An arginine on a surface loop is the most distinctive residue of this site on bacterial aspartate kinase, a lone positive charge among mostly nonpolar neighbours.

Target sequence: MAGERDLDELLSGLDPVRNPGRYVYCTLPGRVPAGLRPVVTVAEPEGVTFVVAQEEADALGLPYGYVAAWLTLRVHSALEAVGLTAAVAAALAERGISCNVVAGFHHDHLFVPVDEADRAVEALDSLAASRS

Starting minibinder, 72 residues: DYERYSVREVLEIIEELKEEGFLFKFLVVEEDENGISEADTFIRDKDGNFVDVLYFDASKEEAERVLAVINR

In silico complex, binder last:
């Protein structure tokens, strides 16, 4: 069946990669500050949430607690997948690894605790190997 | 929607807090067709902790006034 076959193909080809740098979640009541280049922006009733490089937040003194690594799943067609996000999240949860998933136009992206990044990549590589 | 300030209000806040040792960083986006820029003034306390951001619109002359007060 197309759905099961498409999911197995997507999972076998996940290809998780860690992007350089450290990333933090910030919020402000208004807009993202001028000159910042957020990786992610989310509008919420409380204001704007945005994810930026740690050094960008530090330059403005923005408070944060969670320091993340940014992972990208290099497999294409992530928006079309049924069950891809669930399988990824389950694999990380089995290992006690927090993750925050953002679907991009081209790829899925994950933000995981920076000190768990290697374990997260290993978990996703194992998930991919289990489907090949 | 978020609270926006007039340039007069921004200048008054900076004047008051500067005497108490607060720190400021001023950011401005390029001017629009009417010569008005979106501007942000970031406020830190004397220990460097984030306090607030003031969102406002400023002409070039107004932005120069704000920066001058910050640097005074």
């Amino acid at each position: 069946m197309a759905g099961e076959r498409d999911l197995d193909e997507l999972l076998s080809g996940l290809d998780p990669v860690r992007n350089p740098g450290r990333y933090v979640y910030c919020t402000l009541p208004g807009r993202v500050p001028a000159g910042l280049r957020p990786v992610v922006t989310v509008a919420e009733p409380e204001g704007v949430t945005f994810v930026v490089a740690q050094e960008e937040a530090d330059a403005l003194g923005l408070p944060y607690g969670y320091v993340a690594a940014w992972l990208t799943l290099r497999v294409h067609s992530a928006l079309e997948a049924v069950g891809l996000t669930a399988a990824v999240a389950a694999a990380l949860a089995e290992r006690g690894i927090s993750c925050n998933v953002v679907a991009g136009f081209h790829h899925d992206h994950l933000f995981v605790p920076v000190d768990e990044a290697d374990r997260a990549v290993e978990a996703l590589d194992s998930l991919a190997a289990s489907r090949s | 929607d978020y609270e926006r300030y007039s340039v007069r209000e921004v200048l008054e806040i900076i004047e008051e807090l500067k005497e108490e040792g607060f720190l400021f960083k001023f950011l401005v986006v390029e001017e629009d067709e009417n010569g008005i820029s979106e501007a942000d003034t970031f406020i830190r306390d004397k220990d460097g902790n984030f306090v607030d951001v003031l969102y406002f619109d400023a002409s070039k002359e107004e932005a120069e006034r704000v920066l001058a007060v910050i640097n005074r």

All structures and binding outcomes here are computed predictions, and none comes from an experiment.

At the start, binder residues Y2, E38, D40 and Y55 surround that arginine, R31. Binder K25, L27, F42, R44 and F50 cover a nonpolar patch that includes target L28, L60, L62 and P63. Each variant is made from the working design, the best so far, and its substitutions are kept only if it ranks higher.

Following A39F and Y55D, how does the binder compare with the starting design?

It is predicted to bind far worse. Binder A39 and Y55 both hydrogen-bond to target R31, and the tyrosine rests against G30 and R31. The variant cannot be placed reliably, so the lost ring, the added bulk or both may be responsible.

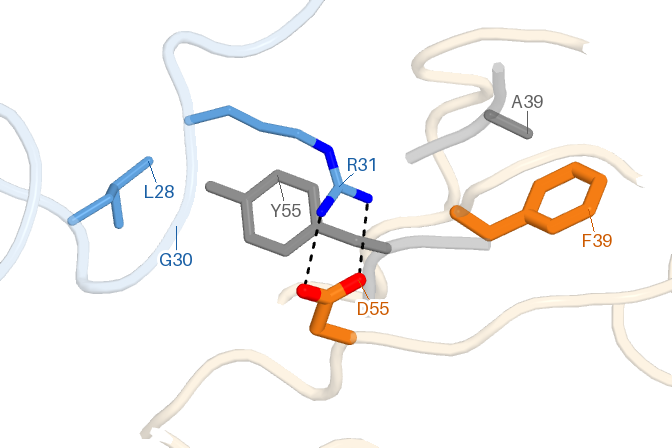
Y55D and A39F near target L28, G30 and R31, with old side chains gray, new ones orange and target residues blue. These views use one predicted model apiece and draw its polar contacts as dashes; only those that persist from model to model count as bonds in the text.

What do R4I and D40E do to the bound state?

Its predicted stability is about the same. I4 removes a positive charge near target R31 and makes no lasting contact. E40 keeps the aspartate's salt bridge to R31 but loses its hydrogen bond to the target's A34 backbone. The effects may be small or may cancel.

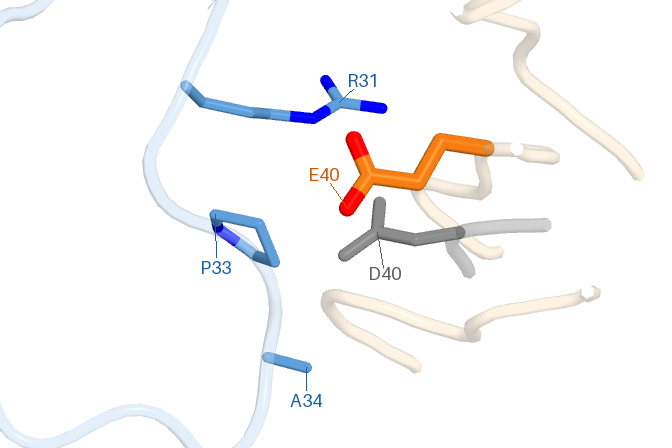
D40E beside target R31, P33 and A34.

Do D40G and Y55R make a weaker binder?

Yes, a much weaker one is predicted, with no dependable placement on the target. Glycine cannot supply D40's salt bridge to target R31, and a positive side chain replaces the ring lying against that arginine. Lost attraction and new repulsion could both contribute.

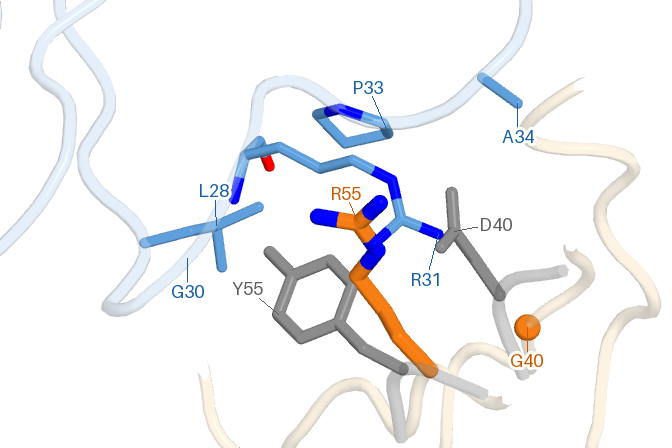
Y55R and D40G laid onto the earlier pose, near target G30, R31 and A34.

Do D40W and Y55V improve or worsen binding?

They greatly worsen predicted binding, and the binder's position becomes uncertain. Target R31 again loses both an acidic partner and a tyrosine. No positive charge is added this time, which suggests that repulsion is not needed to disrupt the site.

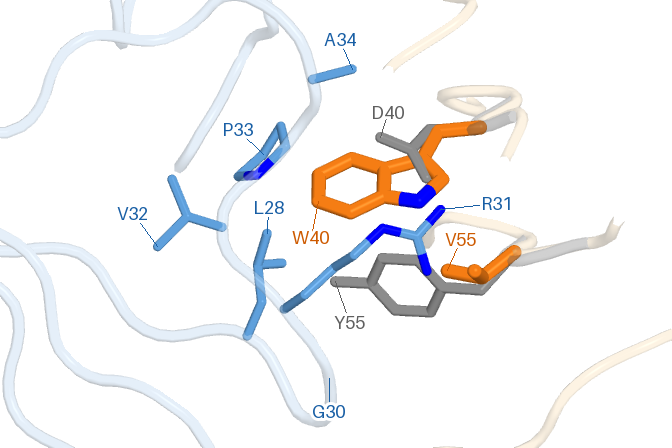
D40W and Y55V laid onto the earlier pose, near target G30, R31 and P33.

How does a variant with Y2T and F50N compare with the working design?

It is expected to bind far worse. Binder Y2 touches target G30 and hydrogen-bonds to R31, while F50 covers L28, L62 and P63. Small polar replacements probably cover these surfaces poorly, though there is no trustworthy pose to show it.

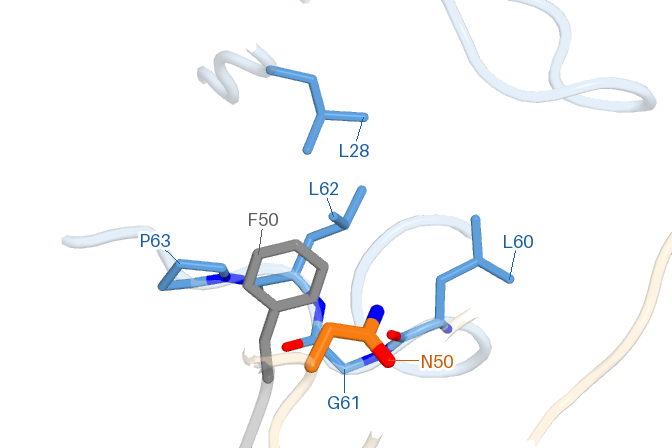
F50N laid onto the earlier pose, near target L28, L62 and P63.

How do E38Q and R44Q affect the bound state?

They stabilise it in the prediction, and both enter the working design. Q38 stays against target R31 without the glutamate's salt bridge. Q44 trades the arginine's packing against target L60 for a hydrogen bond to its backbone.

Binder F50 also gains a backbone hydrogen bond with target G61, while V29 leaves target A34 and A39 loses its bond to R31. A better fit around L60 and G61 may outweigh the losses.

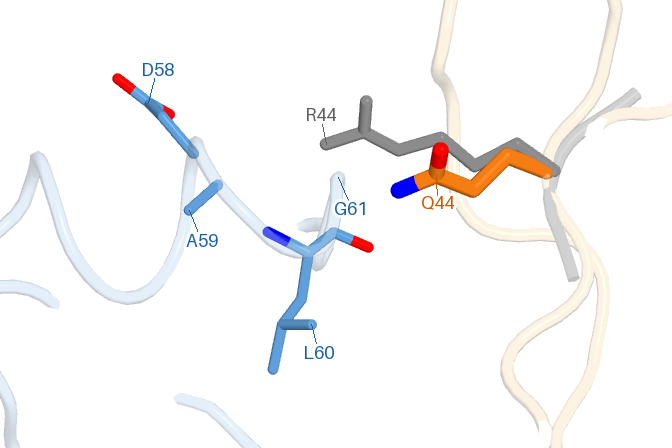
R44Q beside target A59, L60 and G61.

Is the binder weaker with Q44M and F50H?

No, it is predicted to be about equivalent. M44 replaces the hydrogen bond to target L60 with nonpolar contact. H50 loses target L28 but still meets L62 and P63 and keeps the backbone bond to G61, so another flat ring seems able to do much of phenylalanine's job.

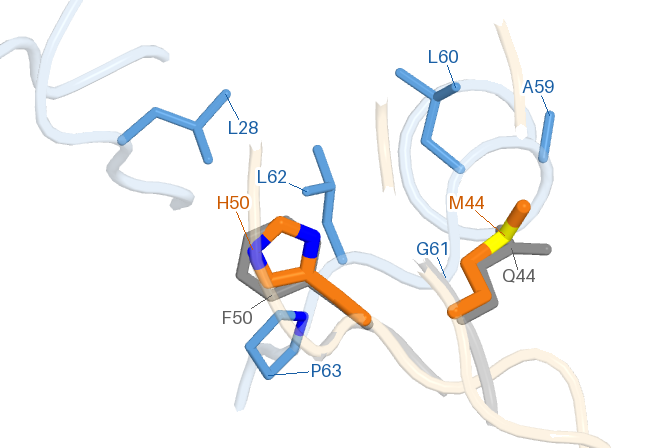
F50H and Q44M among target L28, L60, G61, L62 and P63.

Do Y2L and V29A help or harm binding?

Neither, as the computed effect is neutral. L2 keeps contact with target P29 but gives up G30 and the hydrogen bond to R31. Binder position 29 withdraws from R31 and only grazes A34. A new salt bridge from binder D57 to R31 may compensate.

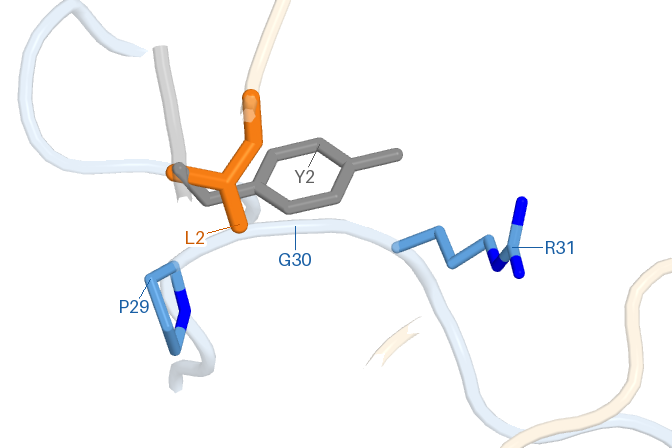
Y2L beside target P29, G30 and R31.

After R4L and V29G, how does binding compare?

It is predicted to be far better, and both substitutions are carried forward. L4 removes the positive charge near target R31, and glycine removes the valine that leans on it. Neither new residue makes much contact. Instead, binder Y2 shifts from target P29 onto R31, and Q38 reaches target A34 and hydrogen-bonds to the V32 backbone.

Charge relief may help, but the R4I variant offers that too and ranks level. Extra room or flexibility from glycine may therefore matter, though neither substitution is tested alone.

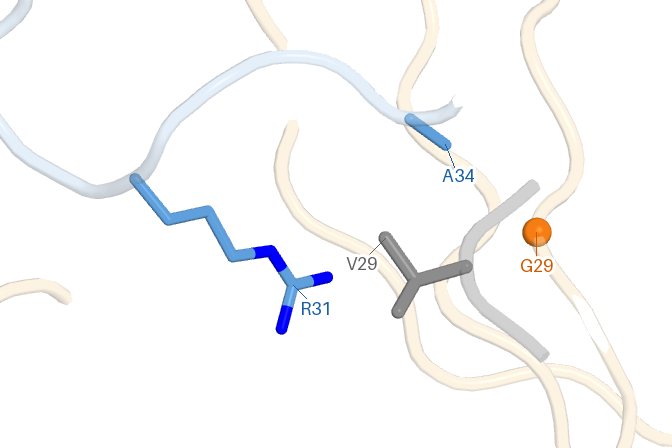
V29G beside target R31 and A34.

What is the impact of Q38W and D57M on the bound state?

The modelled complex is greatly destabilised. W38 still lies against target R31 but loses glutamine's contacts with V32 and A34. M57 gives up the salt bridge that D57 makes to R31 in the working design. This edge of the site appears to prefer polar partners.

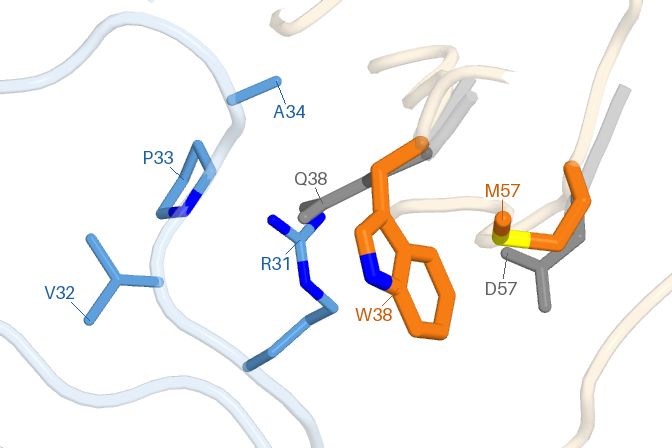
Q38W and D57M near target R31, V32 and A34.

Would Y2E and D40P weaken the binder?

Yes, severely, according to the prediction, which finds no convincing pose. The Y2 ring and the D40 salt bridge both leave target R31, and the new glutamate does not make up for them. Proline may also distort the binder's second strand.

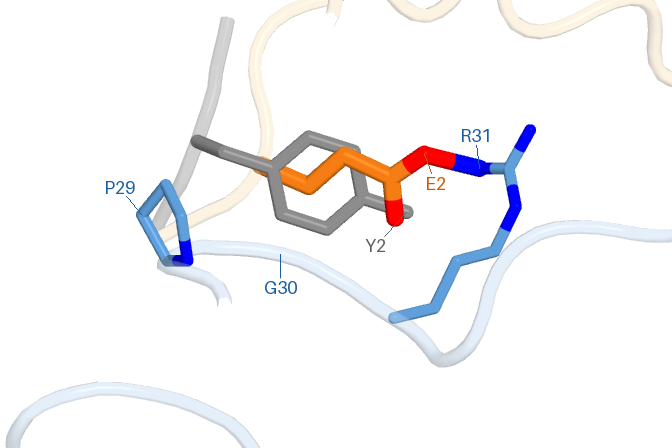
Y2E near target P29, G30 and R31.

Is binding better or worse with Q38E and G48K?

Neither, since predicted binding hardly moves. E38 regains a salt bridge to target R31 at the cost of the V32 and A34 contacts, apparently an even exchange. Binder position 48 only brushes target G61 as either glycine or lysine.

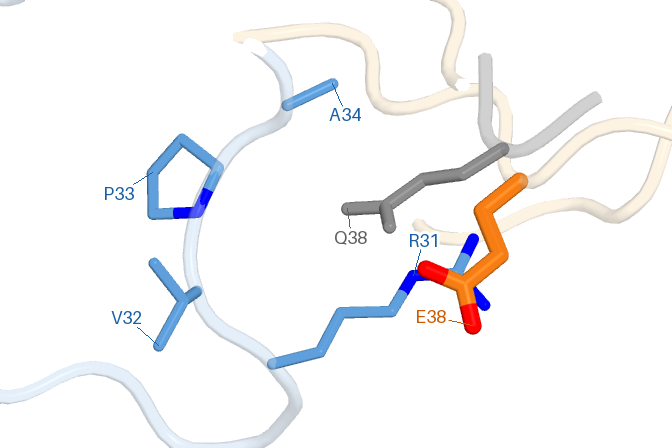
Q38E beside target R31, V32 and A34.

With D40E and F56W, how does the binder measure up to the working design?

It is predicted to bind worse. E40 keeps the salt bridge to target R31 and adds contacts with P33 and A34, while W56 keeps a backbone hydrogen bond to R31. Elsewhere, binder A39 and Y55 gain bonds to R31, but Q38 loses target V32 and A34, and K25 loses L60. These mixed changes do not clearly explain the decline.

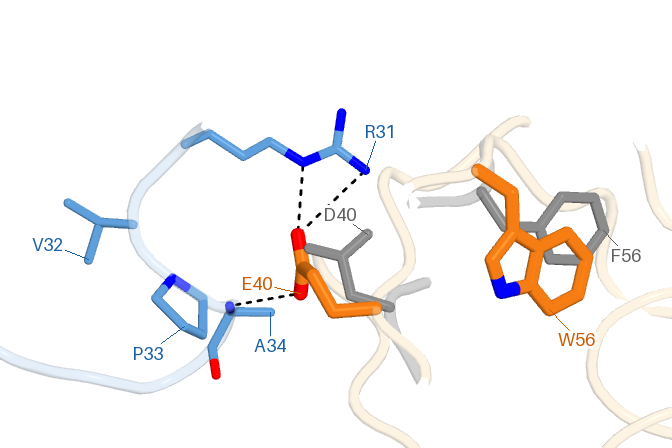
D40E and F56W near target R31, P33 and A34.

What happens to the bound state with Q44L and F56L?

It is predicted to be more stable, and both substitutions join the working design. L44 exchanges hydrogen bonds to the backbone of target A59 and L60 for nonpolar contact with L60, and binder F50 settles against G61. L56 keeps the backbone bond to target R31.

Leucine against leucine is a plausible source of the gain. However, the M44 variant also touches L60 and ranks level, so side-chain shape or the accompanying substitutions may count.

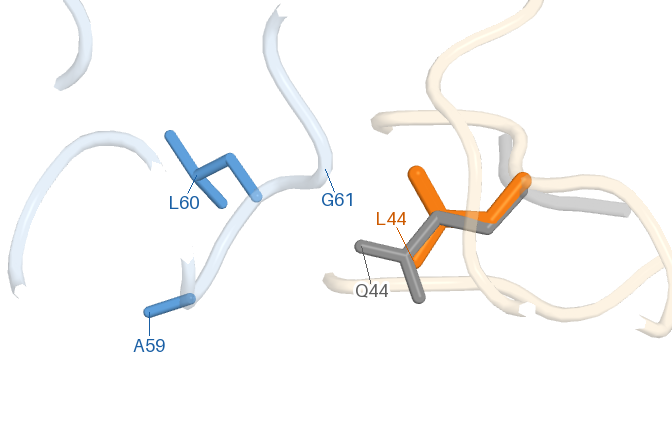
Q44L beside target A59, L60 and G61.

Do D40Q and G48S loosen the binder's hold?

Yes, weaker binding is expected. Q40 touches target P33 and hydrogen-bonds to the A34 backbone, but an amide cannot replace the salt bridge to R31. S48, like glycine, scarcely reaches target G61, so the lost charge is the likelier cause.

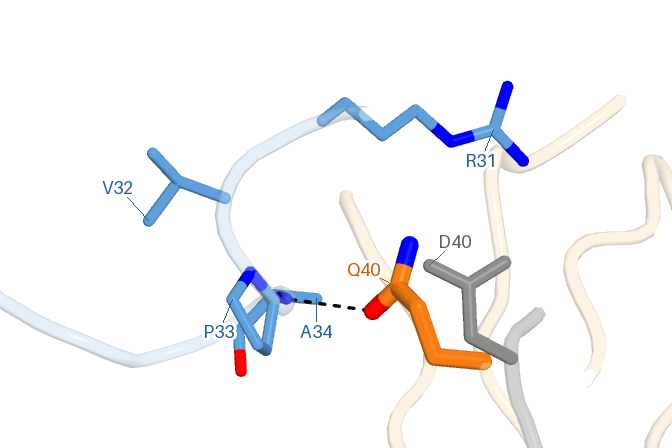
D40Q beside target R31, P33 and A34.

Do G48S and F50W raise or lower affinity?

Neither, as the pair looks neutral in the prediction. W50 reproduces phenylalanine's contacts with target L28, G61, L62 and P63, including the backbone hydrogen bond. S48 stays at the margin, which supports the idea that D40Q causes the previous decline.

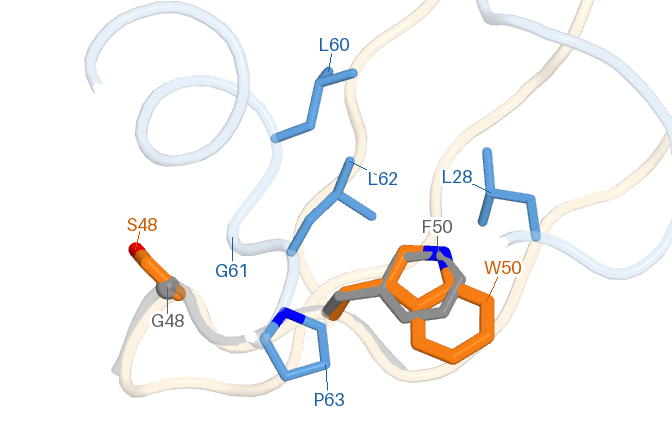
F50W and G48S near target L28, G61, L62 and P63.

How does the binder fare after L4I and Q38E?

It is predicted to bind comparably. Either side chain at binder position 4 just grazes target R31. E38 again swaps contacts with target V32 and A34 for a salt bridge to R31, with no evident net benefit.

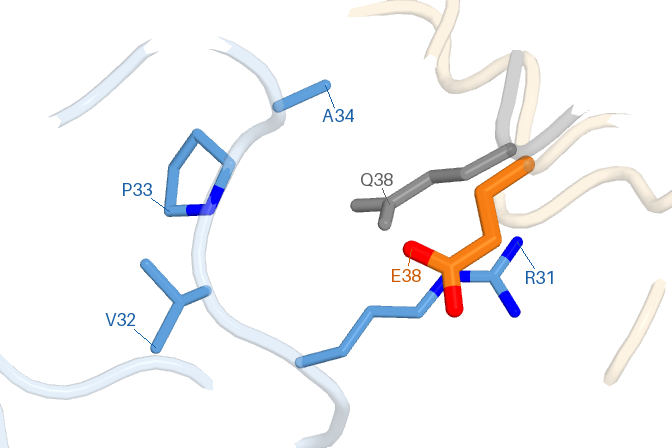
Q38E near target R31, V32, P33 and A34.

How does the bound state respond to D40T and Y55W?

It is destabilised in the prediction. T40 touches target P33 but forfeits the salt bridge to R31. W55 keeps target G30 and R31 and spreads onto L28 and P33, yet loses tyrosine's hydrogen bond to the G30 backbone. Binder L27 gains contacts too, so broader packing seems not to repay the lost polar interactions.

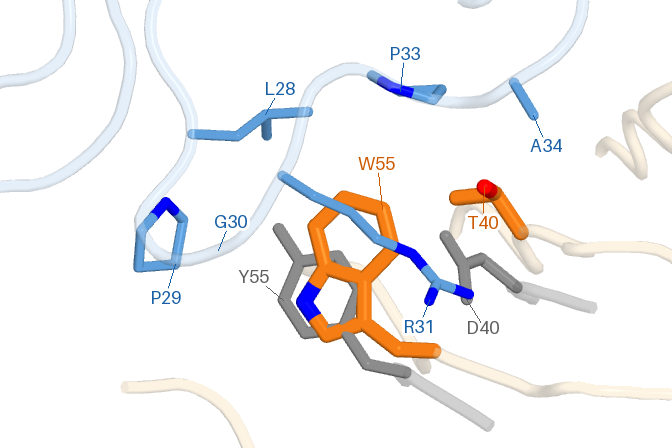
Y55W and D40T among target L28, G30, R31 and P33.

Which design ranks highest overall?

It is the one carrying R4L, V29G, E38Q, R44L (by way of glutamine) and F56L. It is predicted to bind far better than the start, with a confidently modelled interface.

Final sequence: DYELYSVREVLEIIEELKEEGFLFKFLVGEEDENGISQADTFILDKDGNFVDVLYLDASKEEAERVLAVINR

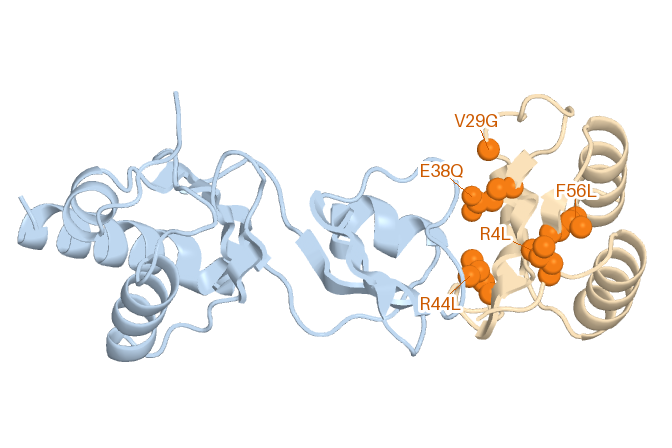
The final complex, with the target pale blue, the binder pale orange and side chains that differ from the start as orange spheres.

What does this target want from a binder?

Because the substitutions come in pairs, preferences at single positions are inferences. Around target R31, the predictions favor acids at binder positions 40 and 57 and tyrosine at 55, which lies against the arginine and bonds to the G30 backbone. Glutamine or glutamate suits position 38. Binder Y2 adds cover, though leucine is tolerated, and position 56 bonds through its backbone. An uncharged residue at 4 together with glycine at 29 gives the largest predicted gain.

On the nonpolar patch, the predictions favor binder L44 against target L60, alongside K25, L27 and F42, which are never varied. Position 50 suits a ring over target L62 and P63, whether phenylalanine, tryptophan or histidine, with its backbone bonded to G61.

The predictions argue most consistently against removing the acid at binder position 40, since every variant lacking it ranks lower. They also disfavor replacing Y55, putting nonpolar residues at both 38 and 57, and exchanging the rings at 2 and 50 together for small polar side chains.